Reading side-chain swaps in a minibinder against a Fibrobacter STAS domain

The target is a STAS domain-containing protein from Fibrobacter sp. Its site is largely helical, taking in the stretch from S63 to K78 and another from Y95 to V108, along with some loop residues. The binder is a helical miniprotein of 75 residues. Every structure and outcome here is a model's prediction, unverified by experiment.

Target sequence: MSEVDNLALEVTLKNSEDTPLLELTGRIVDADVKKFQRRIEQLYKKKHQQIVVDVSHATFMDSHGLGTIVYYHTLMQKEKRVLVILNANPDRASYLNRLFELTNLDKVLKIVQHL

Starting binder: MKKKEIKKKLKEIKKNYPKFAKKLEKYSNSGVDIREILLKLGFYFFAAEDEEIRKEGREAFDELLKLVQEEIKEN

The two are predicted to dock like this:
Amino acid sequence: MSEVDNLALEVTLKNSEDTPLLELTGRIVDADVKKFQRRIEQLYKKKHQQIVVDVSHATFMDSHGLGTIVYYHTLMQKEKRVLVILNANPDRASYLNRLFELTNLDKVLKIVQHL
Amino acid sequence: MKKKEIKKKLKEIKKNYPKFAKKLEKYSNSGVDIREILLKLGFYFFAAEDEEIRKEGREAFDELLKLVQEEIKEN
Repeated sequence: MSEVDNLALEVTLKNSEDTPLLELTGRIVDADVKKFQRRIEQLYKKKHQQIVVDVSHATFMDSHGLGTIVYYHTLMQKEKRVLVILNANPDRASYLNRLFELTNLDKVLKIVQHL
Repeated sequence: MKKKEIKKKLKEIKKNYPKFAKKLEKYSNSGVDIREILLKLGFYFFAAEDEEIRKEGREAFDELLKLVQEEIKEN
């Protein structure tokens, strides 16, 4: 069974000591967004200066997923902390690359192709 | 994103979500920059104490995002 056939979002925490990286794999939609929200809230409360959200393997994001990123970006920015969005997907036509470009959020969010 | 489509959607949001529209006007009175709208109102969509404002904000955020999603499908 290919990863595309699995609709469930997987949220994996990596590099947790100084700069935690939260890896999102799959579709960031509906009730599964709560998995992402709980994990990023936990990291936010630990007061890390930098949190990385890796969307390189995410295939879709609904308004709740995007809103969560915007919410924590804004919250952390007010506290002089940085939310970094890692998107290593080189396909400029991919959903997430198009989403960030068309919303112009790529001009405000710190989106990088590599760390 | 075309300014005309954003302006049209904002008019519809004003009609359909009056409590939320007042928040939108406060943060984006002169602009139709969807980036600015999403950033400023995303915080309010999830943090507002009034449940009706949260609901209206979430639905309006969804409607704005649908313009982007439709453009992705068309291209």

Each swap is in the binder, and each candidate is built on the baseline, meaning the best design so far.

Start with L38N, in helix 3. The prediction places it below the baseline. L38 rests against target T103, while the asparagine version has no reliable docked pose. Threonine offers a methyl group for nonpolar packing, and a polar amide is probably a poor partner for it.

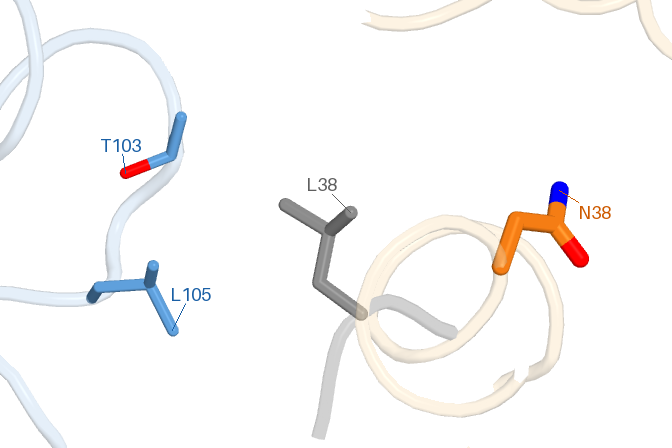
L38N near target T103 and L105, overlaid on the earlier pose, with the old side chain gray, the new one orange and target residues blue. In every panel, a dashed line is a polar contact in that particular model; the description keeps to bonds found in a majority of the models.

Next come I34G and G42F, both in helix 3. This pair's predicted binding is weaker than the baseline's. I34 leans on target T103, and G42 only grazes target V70 and Y71. The model cannot place the variant with confidence. Glycine removes a packing side chain and phenylalanine may crowd a tight spot, so either could be responsible.

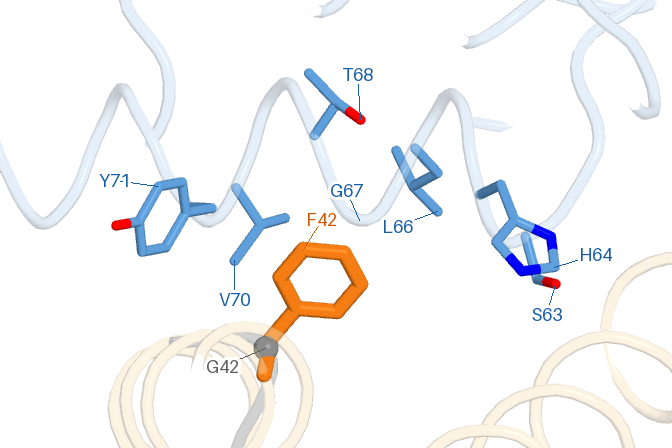
G42F overlaid on the earlier pose, near target G67, V70 and Y71.

With F61I and E71L in helix 4, predicted binding is reduced. F61 lies across target S63, L66 and G67, and binder E71 touches target L102. The new contacts are uncertain. A glycine in a helix leaves room for a flat ring, which isoleucine may fill badly, though E71L could also contribute.

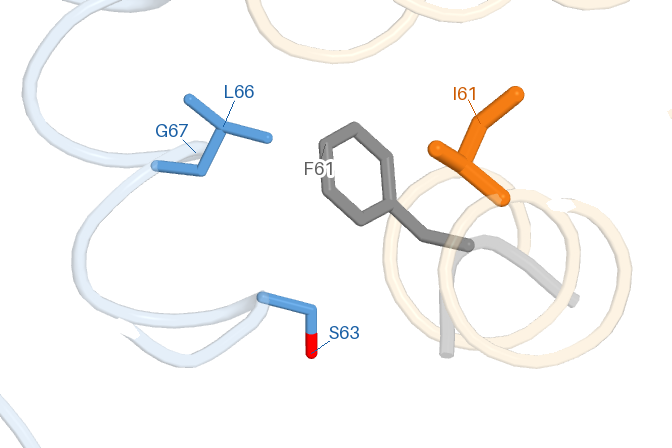
F61I beside target S63, L66 and G67.

Grafting on M1Y at the N-terminus, with F61S and V68F in helix 4, loosens the modelled grip. M1 only brushes target L102, while V68 fits against target L102 and T103. No convincing pose emerges. Serine gives up the ring at 61, and phenylalanine may be too big at 68.

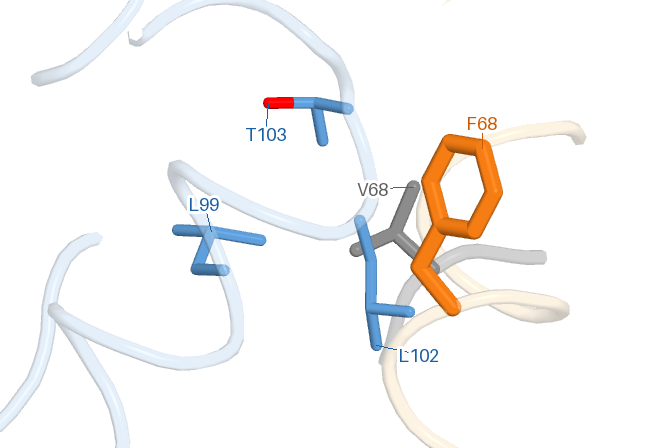
V68F beside target L99, L102 and T103.

With M1Q and the helix 3 swap R35L included, the binder is expected to underperform the baseline. R35 lies along target N104 and V108, and M1 contributes little contact. Leucine might seem a fair partner for valine, but the variant docks unreliably, and the old contacts don't explain why.

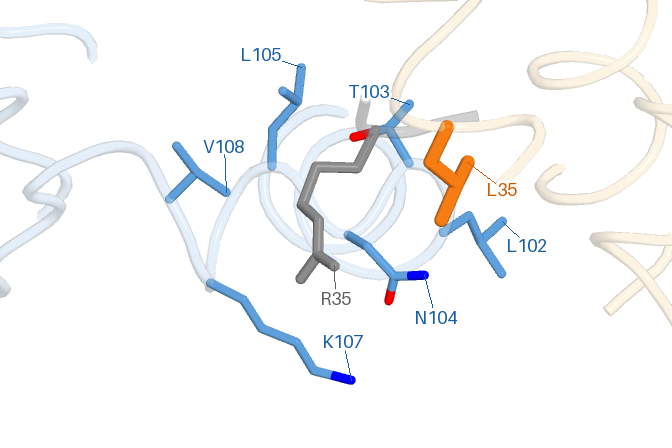
R35L overlaid on the earlier pose, near target N104, L105 and V108.

The prediction puts L39W, L65A and N75Q together far below the baseline. L39 in helix 3 sits against target V70, L105 and V108, L65 in helix 4 meets target S63, and the terminal N75 just reaches target R98. There is no trustworthy new pose. Overfilling one nonpolar patch while trimming another is a plausible cause.

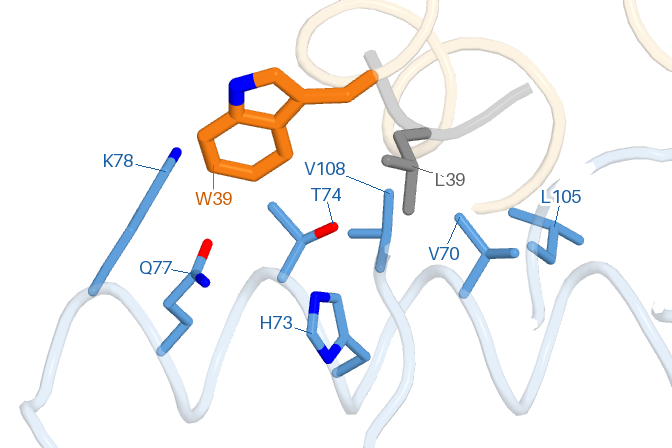
L39W overlaid on the earlier pose, near target V70, H73, L105 and V108.

For Q69V alone, in helix 4, computed binding is weaker than the baseline's. Q69 hydrogen-bonds to target Y95. The variant's placement is uncertain, but a valine side chain cannot make that bond and is also less comfortable in a helix. Either could explain the drop.

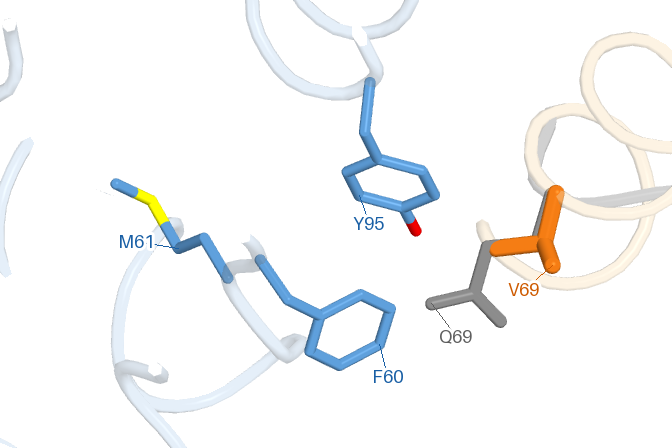
Q69V near target F60, M61 and Y95.

After I34V, R35I and F43L in helix 3, plus Q69R, predicted binding is reduced. The original residues meet target T103 (from 34), N104 and V108 (from 35), Y71, T74 and L75 (from 43), and Y95 (from 69). With no dependable pose, I can't separate the smaller side chains from the altered hydrogen-bonding group.

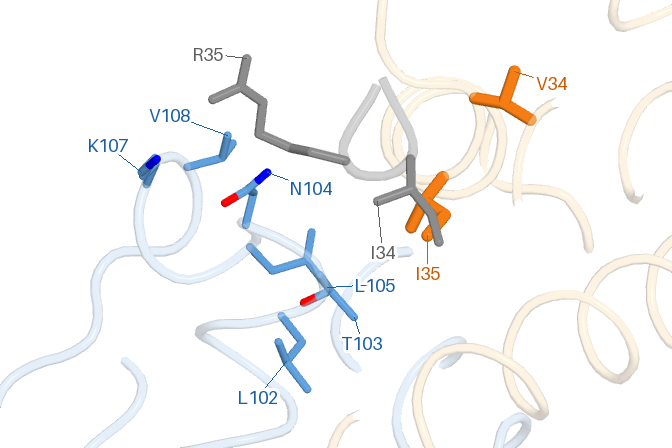
R35I and I34V overlaid on the earlier pose, near target T103, N104 and V108.

Adding D33N, in the loop before helix 3, with L39H, L65Y and E71D loosens the predicted grip. D33 skims target N104, and the other positions pack against the target as described above. The model settles on no clear pose. Histidine brings polarity to a nonpolar patch, tyrosine adds bulk and aspartate shortens the reach to target L102, any of which might hurt.

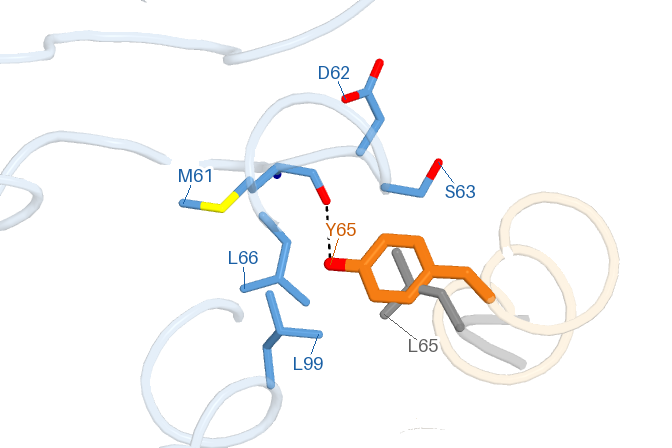
L65Y near target D62, S63 and L66.

Carrying I34L, R35S and the loop swap A48G, the binder is expected to outbind the baseline. L34 keeps the contact with target T103. S35 packs against target N104, L105 and V108, and its backbone now hydrogen-bonds to the backbone of target T103. Position 48 has no lasting target contact either way. Elsewhere, M1 gains packing with target L102 and Q69 with target Y95, while L39 loses target L105.

A small residue at 35 may let the backbones approach, which would fit the earlier results with leucine and isoleucine, but no swap is tested alone. All three go into the baseline.

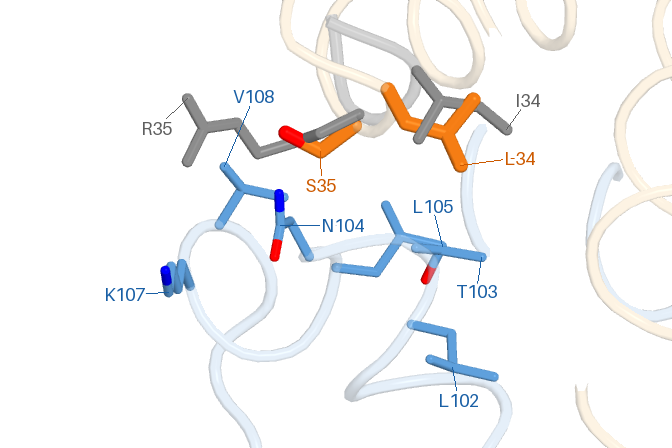
R35S and I34L beside target T103, N104, L105 and V108.

The model ranks G42Y, F43I and F46N in helix 3, combined with N75K, far below that baseline. F43 contacts target Y71 and T74, and F46 covers target G67, T68 and Y71. The variant cannot be placed reliably. Both rings flanking target Y71 are gone and a large one arrives at 42, which likely disrupts the fit. The lysine near target R98 may add repulsion.

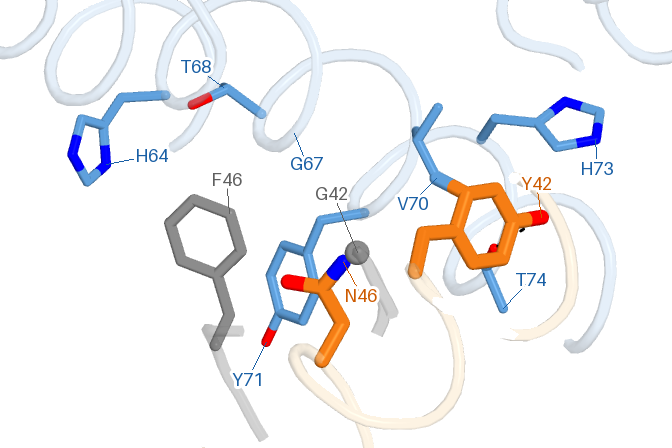
F46N and G42Y near target G67, T68, V70 and Y71.

The L65K candidate's predicted binding is far weaker than the baseline's. L65 now packs against target D62 and S63. You might expect lysine to pair with that aspartate, but no credible pose results. Burying a charge is costly, and since alanine and tyrosine also appeared in losing candidates, leucine's size and nonpolar character probably both matter.

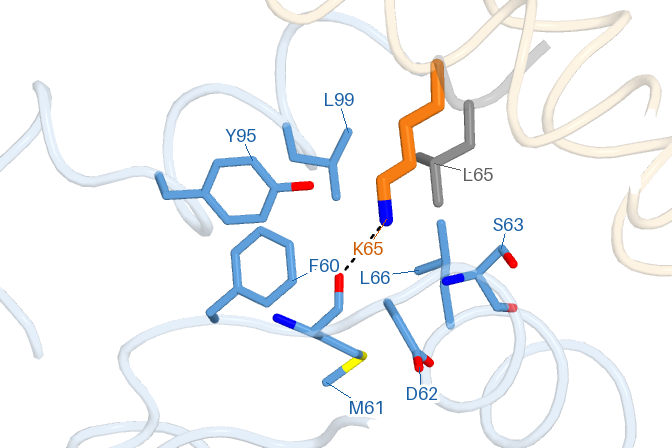
L65K near target D62, S63, L66 and L99.

After D62N in the binder's helix 4, predicted binding is essentially unchanged. Aspartate and asparagine both touch target S63 and hydrogen-bond to it, so the negative charge appears dispensable. The swap is not kept.

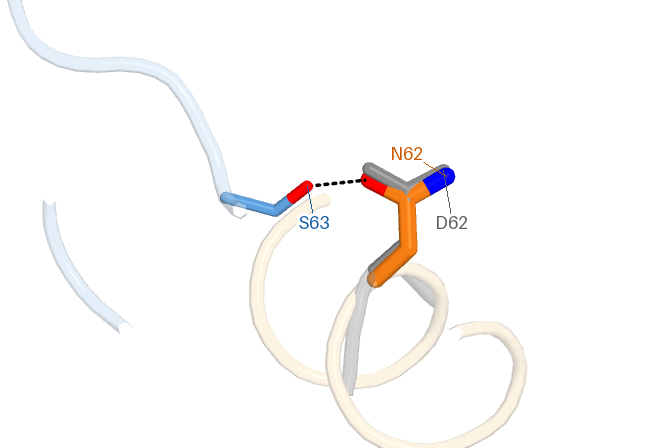
Binder D62N beside target S63.

Grafting F45W onto helix 3 greatly improves the modelled grip. F45 packs against target S63 and H64, and tryptophan keeps both while reaching target G67. Binder A47 also picks up target Y71, though S35 loses target V108. The broader ring probably covers more of the flat surface around the glycine. Here a single swap earns the credit, and it joins the baseline.

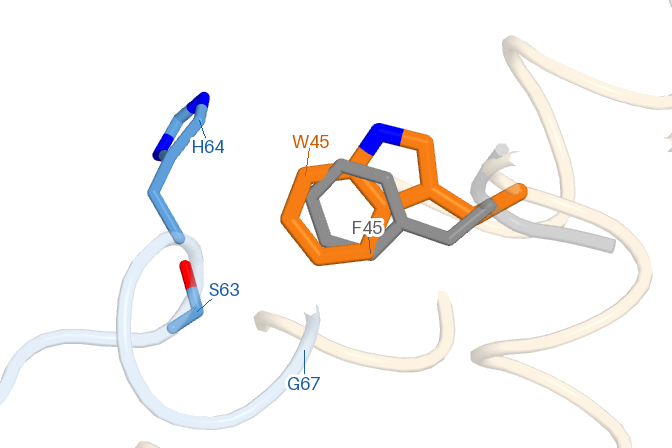
F45W against target S63, H64 and G67.

With K2L in helix 1, F43Y in helix 3, and D62E and L67V in helix 4, the binder is expected to beat the baseline. L2 reaches target L102, where lysine made no steady contact. Y43 stays on target Y71 but lets go of T74. E62 keeps the hydrogen bond to target S63 without the packing, and binder position 67 still has no stable target contact. L65 trades target D62 for L66, and Q69 loses its packing on target Y95. The new leucine pairing is an appealing explanation but is not isolated. All four swaps carry forward.

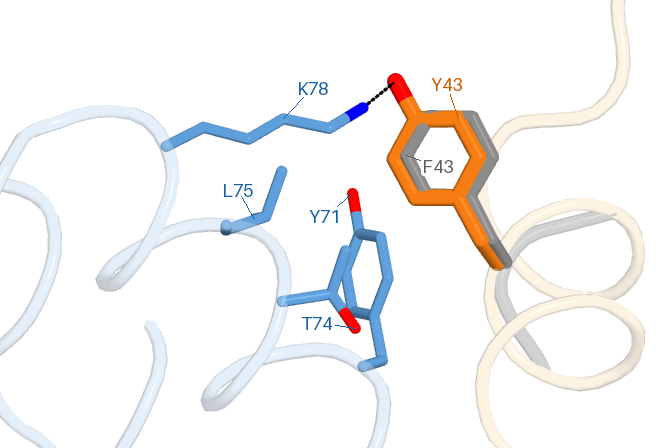
F43Y near target Y71, T74, L75 and K78.

The prediction places L34H with W45S far below the baseline. H34 still touches target T103, adds N104 and hydrogen-bonds to the backbone of target L102 and T103. S45, however, loses the tryptophan's hold on target S63 and H64. The S35 backbone bond disappears too, A47 leaves target Y71, and L39 exchanges target H73 for L105. Given what F45W did, I suspect the missing ring, though histidine may also unsettle its neighbor. New hydrogen bonds don't guarantee a better design.

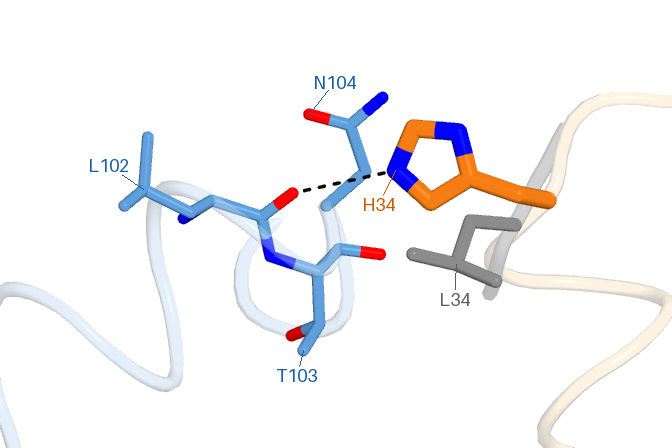
L34H beside target L102, T103 and N104.

For F20I with S28F, both in helix 2, computed binding is stronger than the baseline's. Neither position makes steady contact with the target before or after, and the only gain is D33 packing against target N104. The contacts don't really explain this, although a shift in the binder's own packing is possible. Both swaps are kept.

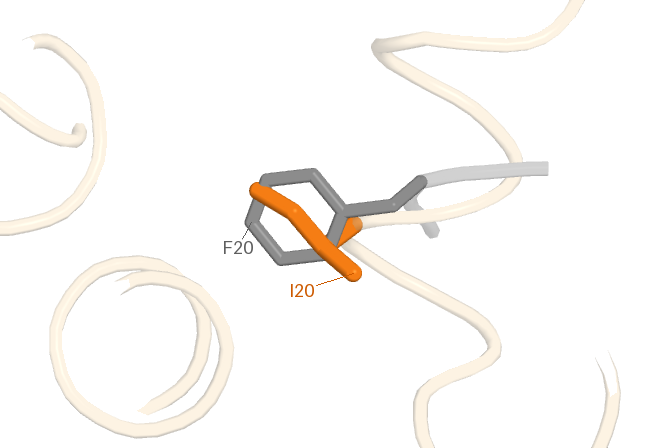
F20I, with no target residue close enough to be drawn.

That last candidate is the best overall, with a confidently modelled interface and predicted binding far above the start. It carries K2L, F20I, S28F, I34L, R35S, F43Y, F45W, A48G, D62E and L67V.

Final binder: MLKKEIKKKLKEIKKNYPKIAKKLEKYFNSGVDLSEILLKLGYYWFAGEDEEIRKEGREAFEELLKVVQEEIKEN

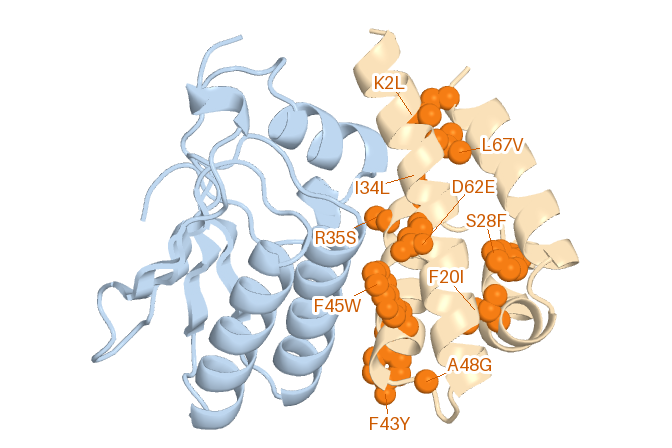
The final complex, with the target pale blue, the binder pale orange and side chains that differ from the start as orange spheres.

So what does this target want? The predictions favor aromatic rings along its S63 to Y71 helix, supplied by binder W45, F46, F61 and tyrosine or phenylalanine at 43. Tryptophan at 45 has the clearest support. They also favor medium nonpolar side chains: binder L2, L34, L38, V68 and I72 around target L102 and T103, L39 by target V70 and V108, and L65 by target S63 and L66.

For polar contacts, the predictions favor glutamine at 69 for target Y95 and a small serine at 35, whose backbone bonds to target T103. Position 62 seems tolerant of aspartate, asparagine or glutamate.

They argue against asparagine at 38, lysine at 65 and valine at 69, each tested alone. Less certainly, because those swaps came in groups, they argue against removing the interface rings or adding bulk at 39, 42 and 68.